Client: My target is a Sinomicrobium protein containing an HTH cro/C1-type domain, and my binder is a nanobody.

The target sequence: MDKNDFNRLLGSFVKARRLERKWSQSVLAARAGNNYQNISAIERGEVSPTLYWICEKLAPALETDPKEFISELFSYMAKERAGRK

The starting nanobody: EVQLVESGGGVVQPGGSLRLSCVASRIAVKDNSMAWYRQTPGNQRDWLATIYLLGSTTYADSVKGRFTVSRDNAKNTVYLQMNSLRPEDTALYYCRDVYEEYWGQGTLVTVSS

Modelled complex:
Amino acid sequence: MDKNDFNRLLGSFVKARRLERKWSQSVLAARAGNNYQNISAIERGEVSPTLYWICEKLAPALETDPKEFISELFSYMAKERAGRK
Amino acid sequence: EVQLVESGGGVVQPGGSLRLSCVASRIAVKDNSMAWYRQTPGNQRDWLATIYLLGSTTYADSVKGRFTVSRDNAKNTVYLQMNSLRPEDTALYYCRDVYEEYWGQGTLVTVSS
């Protein structure tokens, strides 16, 4: 999996978790404690957030334990890669 | 093939409680992230709650504090305990594996006086 594919899958994963809660990107951004437009870029697969930011800001903003967040992300990516046939 | 059978729905007064059950076959609920959804006519299914693979739970804002998801691995069953029910909780309730695109028949909950 190259970096672009990784970023795309992370972006769709984050978007799905946000939409389940019926939150705007602004609401998620505020919960993650930042004032910049990182959420939109992440969801479009345009940036690679740091592991620190994922674990300490993004996962808690989505009310998810960071260990569970990473585990769920990998499960999602594995299923998406298998379903590509 | 994987089958998920929801049950426990019924008619209940506002403020009442119900416990929904979701019995799985051909998957183990201990090995999968499981979630509850509900749907009213003419609307998309709304996510309510998830119990993750490692056992932590998360809830939609509309049900937080009132609903509790849990599982019983010995019975291969996921539960949704619904307390303080309101008329707006009237819906068809579904469970599923978070990452599979399979829907069962659902179980109907009606909250009315």
């Amino acid at each position: 999996m190259d970096k672009n594919d990784f970023n795309r899958l992370l972006g769709s994963f984050v978007k799905a978790r946000r939409l389940e809660r019926k939150w705007s990107q602004s609401v998620l951004a505020a919960r993650a404690g930042n004032n910049y437009q990182n959420i939109s870029a992440i969801e479009r697969g345009e940036v690679s957030p740091t592991l620190y930011w994922i674990c300490e800001k993004l996962a808690p903003a989505l009310e998810t334990d960071p260990k569970e967040f990473i585990s769920e992300l990998f499960s999602y990516m594995a299923k998406e890669r298998a379903g590509r046939k | 093939e994987v089958q998920l059978v929801e049950s426990g729905g019924g008619v209940v007064q506002p403020g009442g409680s119900l416990r929904l059950s979701c019995v799985a076959s051909r998957i183990a609920v201990k090995d999968n992230s499981m979630a509850w959804y509900r749907q009213t006519p003419g609307n998309q299914r709304d996510w309510l709650a998830t119990i993750y693979l490692l056992g932590s739970t998360t809830y939609a804002d509309s049900v937080k504090g009132r609903f509790t998801v849990s599982r019983d691995n010995a019975k291969n069953t996921v539960y949704l305990q619904m307390n303080s029910l309101r008329p707006e909780d009237t819906a068809l309730y579904y469970c599923r594996d978070v990452y599979e695109e399979y829907w069962g028949q659902g179980t109907l909950v009606t909250v009315s006086s």

What is the site like?

Consultant: It is largely helical and rich in charge. The target's helices present Glu20, Arg21, Glu68, Glu72 and Lys79, while its loops add Lys22, Trp23, Glu63 and Thr64. Numbering is sequential along each chain, with no antibody scheme. All structures and outcomes here are computed, not measured.

Client: Each round mutates the template, the best nanobody so far. Does arginine in place of Thr58 damage binding?

Consultant: It does; predicted binding suffers. In CDR2, Thr58 hydrogen-bonds to the target's Arg21. The variant has no reliable pose, but a long, positive side chain plausibly sits badly beside another arginine.

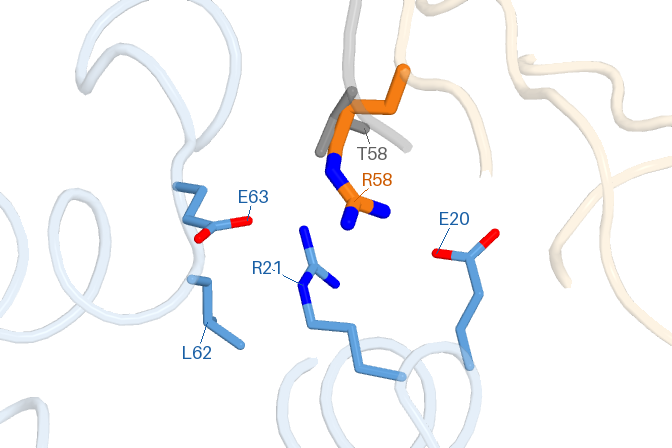
Arginine in place of Thr58 near Arg21 and Glu63, with the old side chain gray, the new one orange and target residues blue. The close-ups each come from a single predicted structure, whose polar contacts are dashed; only those that persist from model to model count as bonds in the text.

Client: Would glutamate in place of Thr58, with valine in place of Tyr99, mature affinity?

Consultant: No, it erodes predicted affinity, and the pose is uncertain. Tyr99, in CDR3, hydrogen-bonds to the target's Glu72 and rests against Tyr76 and Lys79. Valine lacks that reach and hydroxyl, though either mutation could be responsible.

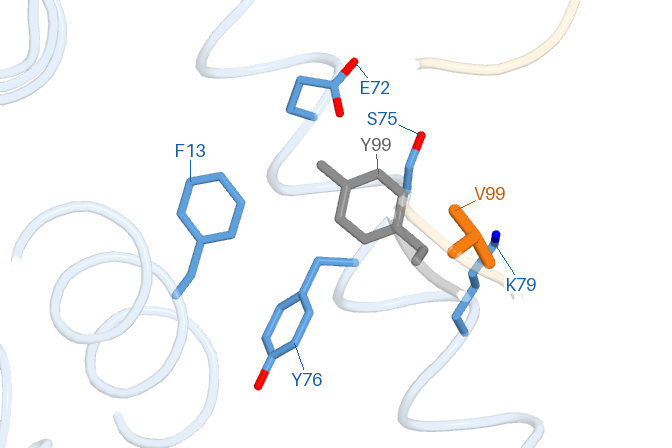
Valine in place of Tyr99, overlaid on the template pose near Glu72, Tyr76 and Lys79.

Client: Compare the template with a variant carrying glycine in place of Ser56 and serine in place of Glu100. Which binds more tightly?

Consultant: The variant, by prediction, so it becomes the template. CDR2's Gly56 gives up serine's side-chain contacts with the target's Glu68 but keeps the backbone hydrogen bond. Position 100, in CDR3, only grazes Lys79 either way. The binder's Thr58 gains a bond to Glu63's backbone, and Tyr99 gains contacts with Ser75 and Lys79, while Asp97 loses its salt bridge to Lys79. Glycine may let the loop settle better, but neither mutation is isolated.

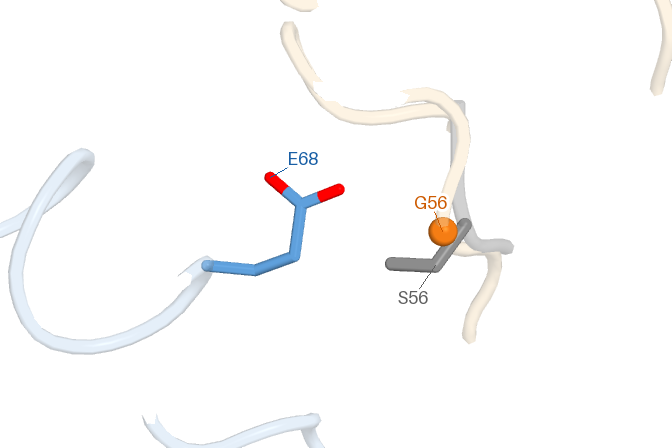
Glycine in place of Ser56 beside Glu68.

Client: With histidine in place of Ser33, isoleucine in place of Leu53 and serine in place of Gly55, is binding tightened or loosened?

Consultant: Greatly loosened in the model, with no dependable pose. CDR1's Ser33 hydrogen-bonds to the target's Glu72. In CDR2, Gly55 binds Glu68 through its backbone, and Leu53 only brushes the helix. Added bulk at 33 or 55 may disturb those bonds.

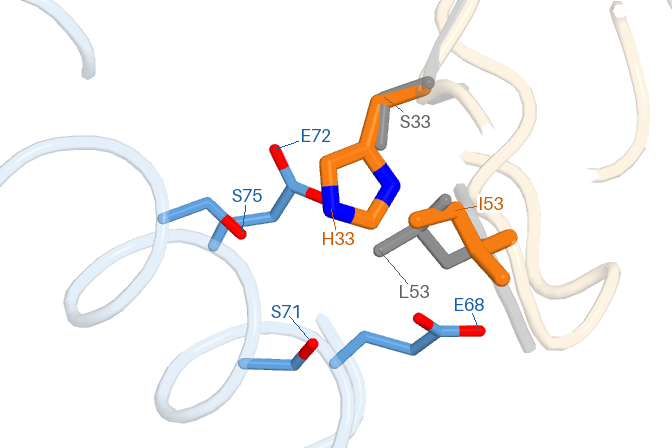
Histidine in place of Ser33 and isoleucine in place of Leu53, overlaid on the template pose near Glu68, Ser71 and Glu72.

Client: Assess whether aspartate in place of Tyr52, tyrosine in place of Gly56 and tryptophan in place of Tyr99 damage binding.

Consultant: They do; predicted binding suffers badly, and the pose is unresolved. CDR2's Tyr52 lies against the target's Thr64, Glu68 and Glu72, where aspartate would put negative charge among acids. The larger rings at 56 and 99 might also fit poorly.

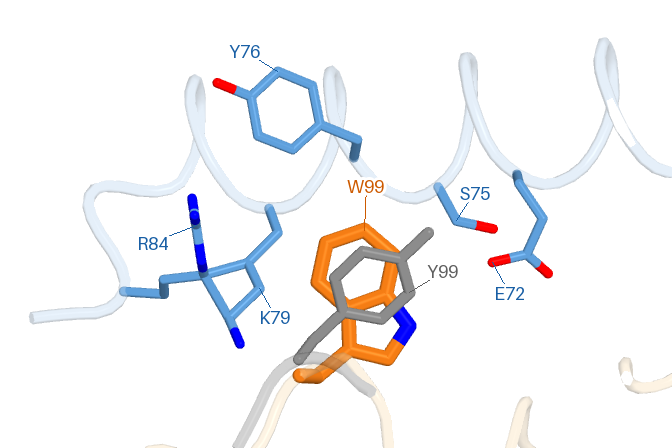
Tryptophan in place of Tyr99, overlaid on the template pose near Glu72, Tyr76 and Lys79.

Client: Would histidine in place of Gly55 count as affinity maturation?

Consultant: No, predicted affinity falls steeply, and no trustworthy pose emerges. Glycine allows backbone angles that other residues resist, and the loop may need them to bond with the target's Glu68. That would also fit the earlier serine variant.

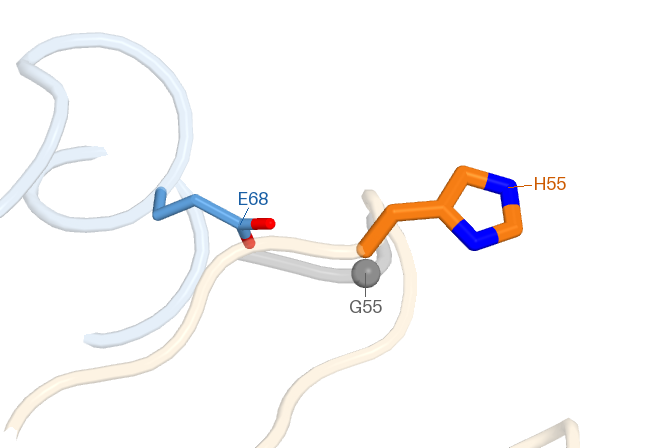
Histidine in place of Gly55, overlaid on the template pose beside Glu68.

Client: Which binds more tightly, the template or proline in place of Ser33?

Consultant: The template, by a wide predicted margin. The variant's placement is uncertain, but proline has no hydroxyl for the target's Glu72 and constrains the backbone. Either could matter.

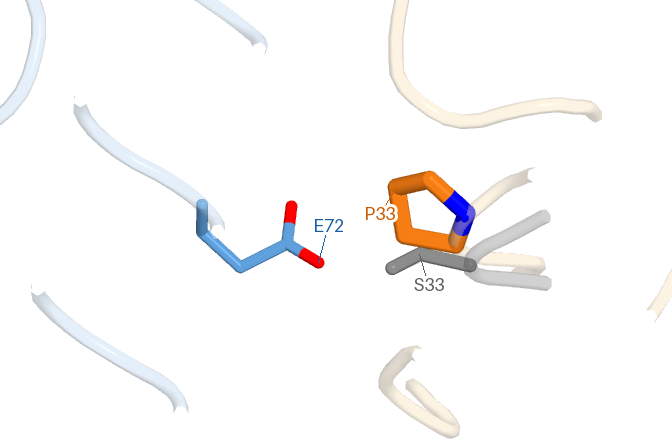
Proline in place of Ser33 near Glu72.

Client: Do asparagine in place of Ser33 and leucine in place of Thr58 tighten or loosen binding?

Consultant: They loosen it sharply in the prediction, leaving no convincing pose. Leucine cannot reproduce threonine's side-chain hydrogen bonding near the target's Arg21 and Glu63. Asparagine is polar, but may be too long to bond with Glu72 as serine does.

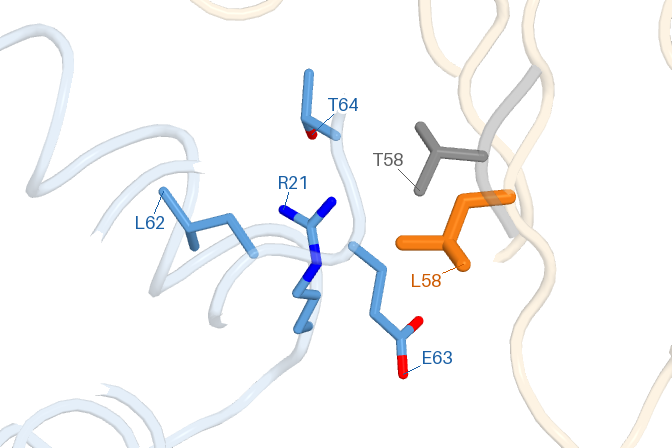
Leucine in place of Thr58 near Arg21 and Glu63.

Client: Is binding damaged by histidine in place of Ser33, aspartate in place of Tyr59 and aspartate in place of Ser100?

Consultant: It is, heavily, by prediction, and the pose is unclear. CDR2's Tyr59 and CDR3's Ser100 only skim the target's Glu63 and Lys79, respectively. Replacing Ser33, the partner of Glu72, is therefore my suspect, though aspartate near Glu63 could add repulsion.

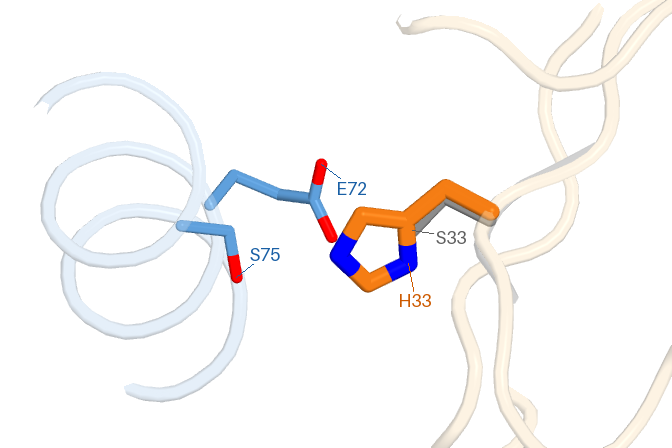
Histidine in place of Ser33, overlaid on the template pose near Glu72 and Ser75.

Client: Would histidine in place of Tyr52, lysine in place of Gly56 and histidine in place of Thr58 mature affinity?

Consultant: No, computed affinity erodes severely, with no credible pose. Lysine might seem suited to the target's Glu68, but Gly56 already binds it through the backbone. The histidines also alter the ring against Thr64 and the hydroxyl by Arg21, so blame is hard to assign.

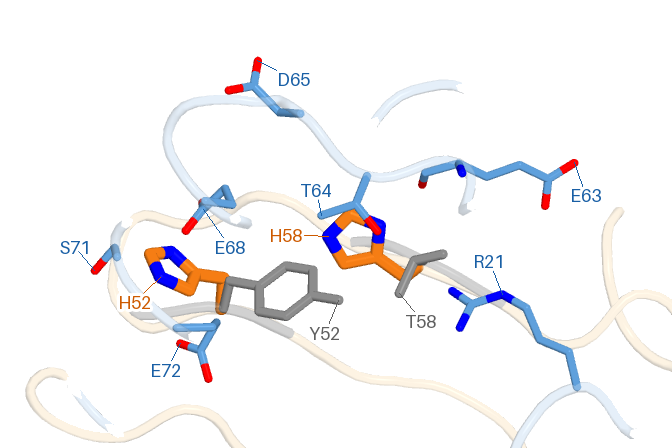
Histidines in place of Tyr52 and Thr58, overlaid on the template pose near Arg21, Thr64 and Glu68.

Client: Compare phenylalanine in place of Tyr52 with the template. Which binds more tightly?

Consultant: The variant is predicted to, and becomes the template. The ring still lies against the target's Thr64, Glu68 and Glu72, although the binder's Tyr99 loses its backbone bond to Lys79. The contacts don't explain the gain; perhaps burying the hydroxyl costs more than it returns.

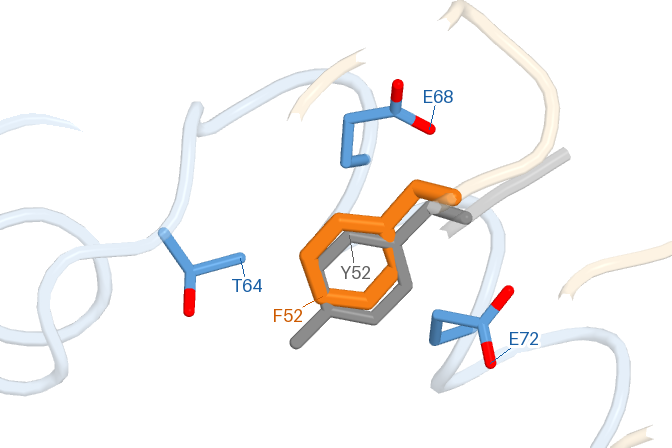
Phenylalanine in place of Tyr52 against Thr64, Glu68 and Glu72.

Client: With histidine in place of Ser33, histidine in place of Leu54 and asparagine in place of Thr58, is binding tighter or looser?

Consultant: Much looser, the model suggests, without settling on a pose. CDR2's Leu54 leans on the target's Glu68 and bonds to it through the backbone. Histidine may fit there less well, but the bonds to Glu72 and Arg21 are at risk too.

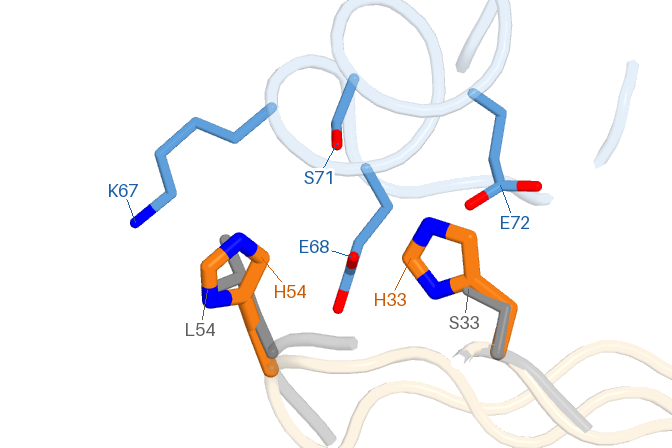
Histidines in place of Leu54 and Ser33, overlaid on the template pose near Lys67, Glu68 and Glu72.

Client: Assess whether arginine in place of Ser33, histidine in place of Leu54 and phenylalanine in place of Thr58 harm binding.

Consultant: They do; predicted binding drops steeply, and the pose is doubtful. Arginine complements the charge of the target's Glu72, and phenylalanine could stack against Arg21, yet both may lack room where small hydroxyl residues sit. Histidine at 54 remains a possible contributor.

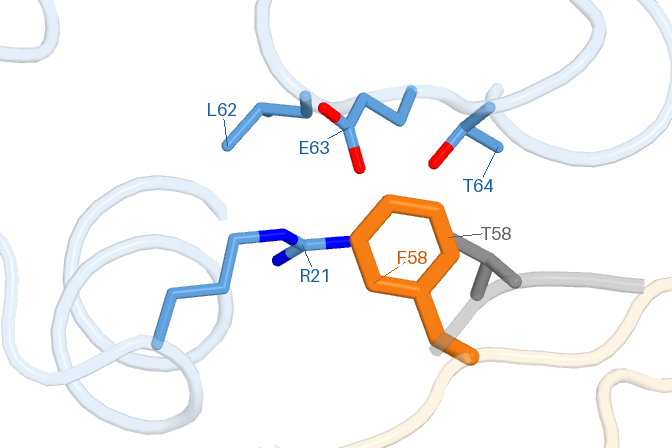
Phenylalanine in place of Thr58 near Arg21 and Glu63.

Client: Would histidine in place of Leu53, arginine in place of Val98 and aspartate in place of Glu101 mature affinity?

Consultant: Yes, predicted affinity improves, and this becomes the template. The old residues make little or no contact. Now His53 hydrogen-bonds to the target's Ser71, while in CDR3, Arg98 forms a salt bridge with Glu20, despite nearby Arg17, and Asp101 forms one with Lys79. The binder's Tyr99 also nestles against Glu72 and regains its Lys79 backbone bond. Recruiting peripheral positions probably helps, though credit is shared.

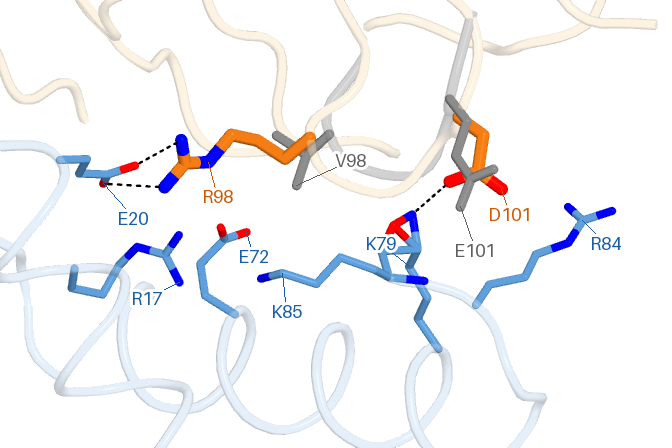
Arginine in place of Val98 and aspartate in place of Glu101 near Arg17, Glu20 and Lys79.

Client: Which binds more tightly, tyrosine in place of Phe52 or the template?

Consultant: The template, by prediction. Tyrosine keeps the ring contacts and even adds a hydrogen bond to the target's Thr64. That bond may not repay stripping water from the hydroxyl, consistent with the earlier preference for phenylalanine.

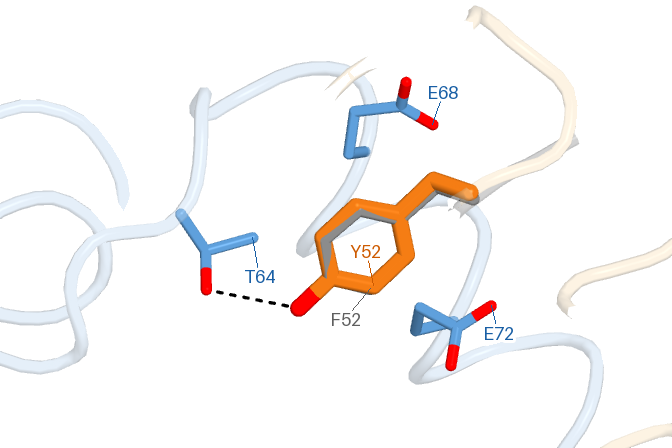
Tyrosine in place of Phe52 near Thr64, Glu68 and Glu72.

Client: With tyrosine in place of Phe52, leucine in place of His53 and alanine in place of Arg98, does binding tighten or loosen?

Consultant: It loosens greatly in the model. Tyr52 again bonds to the target's Thr64, and Leu53 makes a backbone bond to Glu72, but the Ser71 bond and Glu20 salt bridge disappear. The drop exceeds tyrosine's alone, suggesting that His53, Arg98 or both matter.

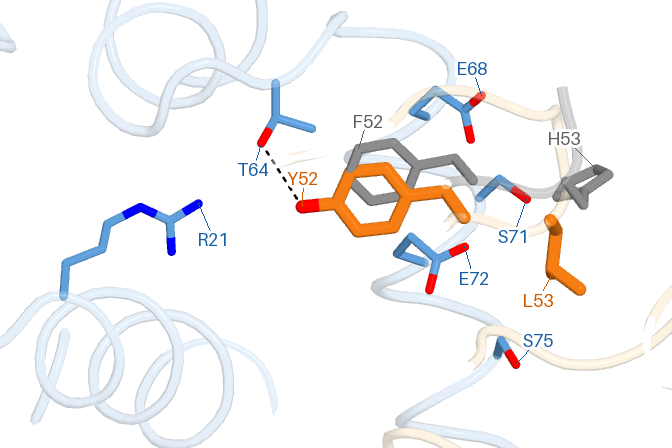
Tyrosine in place of Phe52 and leucine in place of His53 near Thr64, Ser71 and Glu72.

Client: Do alanine in place of Ser33 and serine in place of Phe52 damage binding?

Consultant: They do, severely, by prediction. Alanine cannot hydrogen-bond to the target's Glu72, and Ser52 trades the ring's packing for a bond to Glu68. The binder's Asp97 regains its Lys79 salt bridge, but Leu54 and Gly55 release Glu68, and Thr58 releases Arg21. The ring may help brace CDR2, though both mutations could contribute.

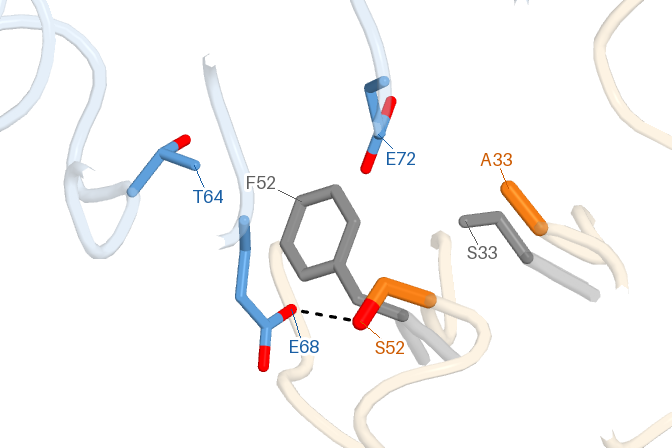
Serine in place of Phe52 and alanine in place of Ser33 near Thr64, Glu68 and Glu72.

Client: Would histidine in place of Tyr59 mature affinity?

Consultant: No, predicted affinity stays about flat, so the template stands. Tyr59's backbone bond to the target's Arg21 gives way to glancing contact with Arg21 and Glu63, while the binder's Thr58 switches from Glu63's backbone to its side chain. This position seems fairly tolerant.

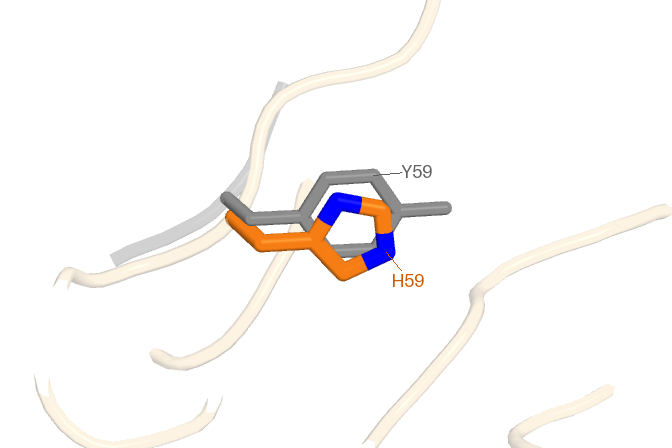
Histidine in place of Tyr59, with no target residue close enough to be drawn.

Client: Which design is best overall?

Consultant: The one carrying Phe52, His53, Gly56, Arg98, Ser100 and Asp101. It is predicted to bind far better than the start, with a confidently modelled interface.

Its sequence: EVQLVESGGGVVQPGGSLRLSCVASRIAVKDNSMAWYRQTPGNQRDWLATIFHLGGTTYADSVKGRFTVSRDNAKNTVYLQMNSLRPEDTALYYCRDRYSDYWGQGTLVTVSS

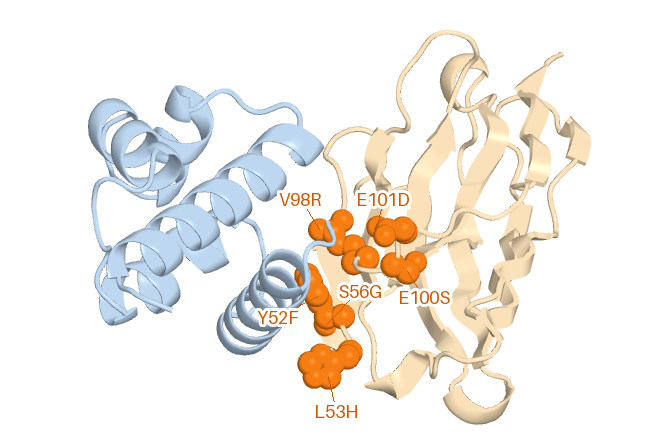
The final complex, with the target pale blue, the binder pale orange and side chains that differ from the start as orange spheres.

Client: What does this target want from a binder?

Consultant: The predictions favor small hydroxyl residues at binder positions 33 and 58, facing the target's Glu72 and Arg21. They favor phenylalanine at 52, and Leu54, Gly55 and Gly56 offering their backbone to Glu68. Tyr99 supplies a ring and hydroxyl along the helix from Glu72 to Lys79.

At the edges, they favor His53, Arg98 and Asp101 as a set, pairing with the target's Ser71, Glu20 and Lys79. The binder's framework contributes too, unvaried here: Asp46 meets Lys22, Trp47 covers Glu20 and Arg21, Asp61 bonds to Trp23, and Lys64 pairs with Glu63.

Avoid bulk at 33, 55 and 58, and smaller or more polar residues at 52. An extra hydrogen bond or a complementary charge does not by itself ensure better predicted binding.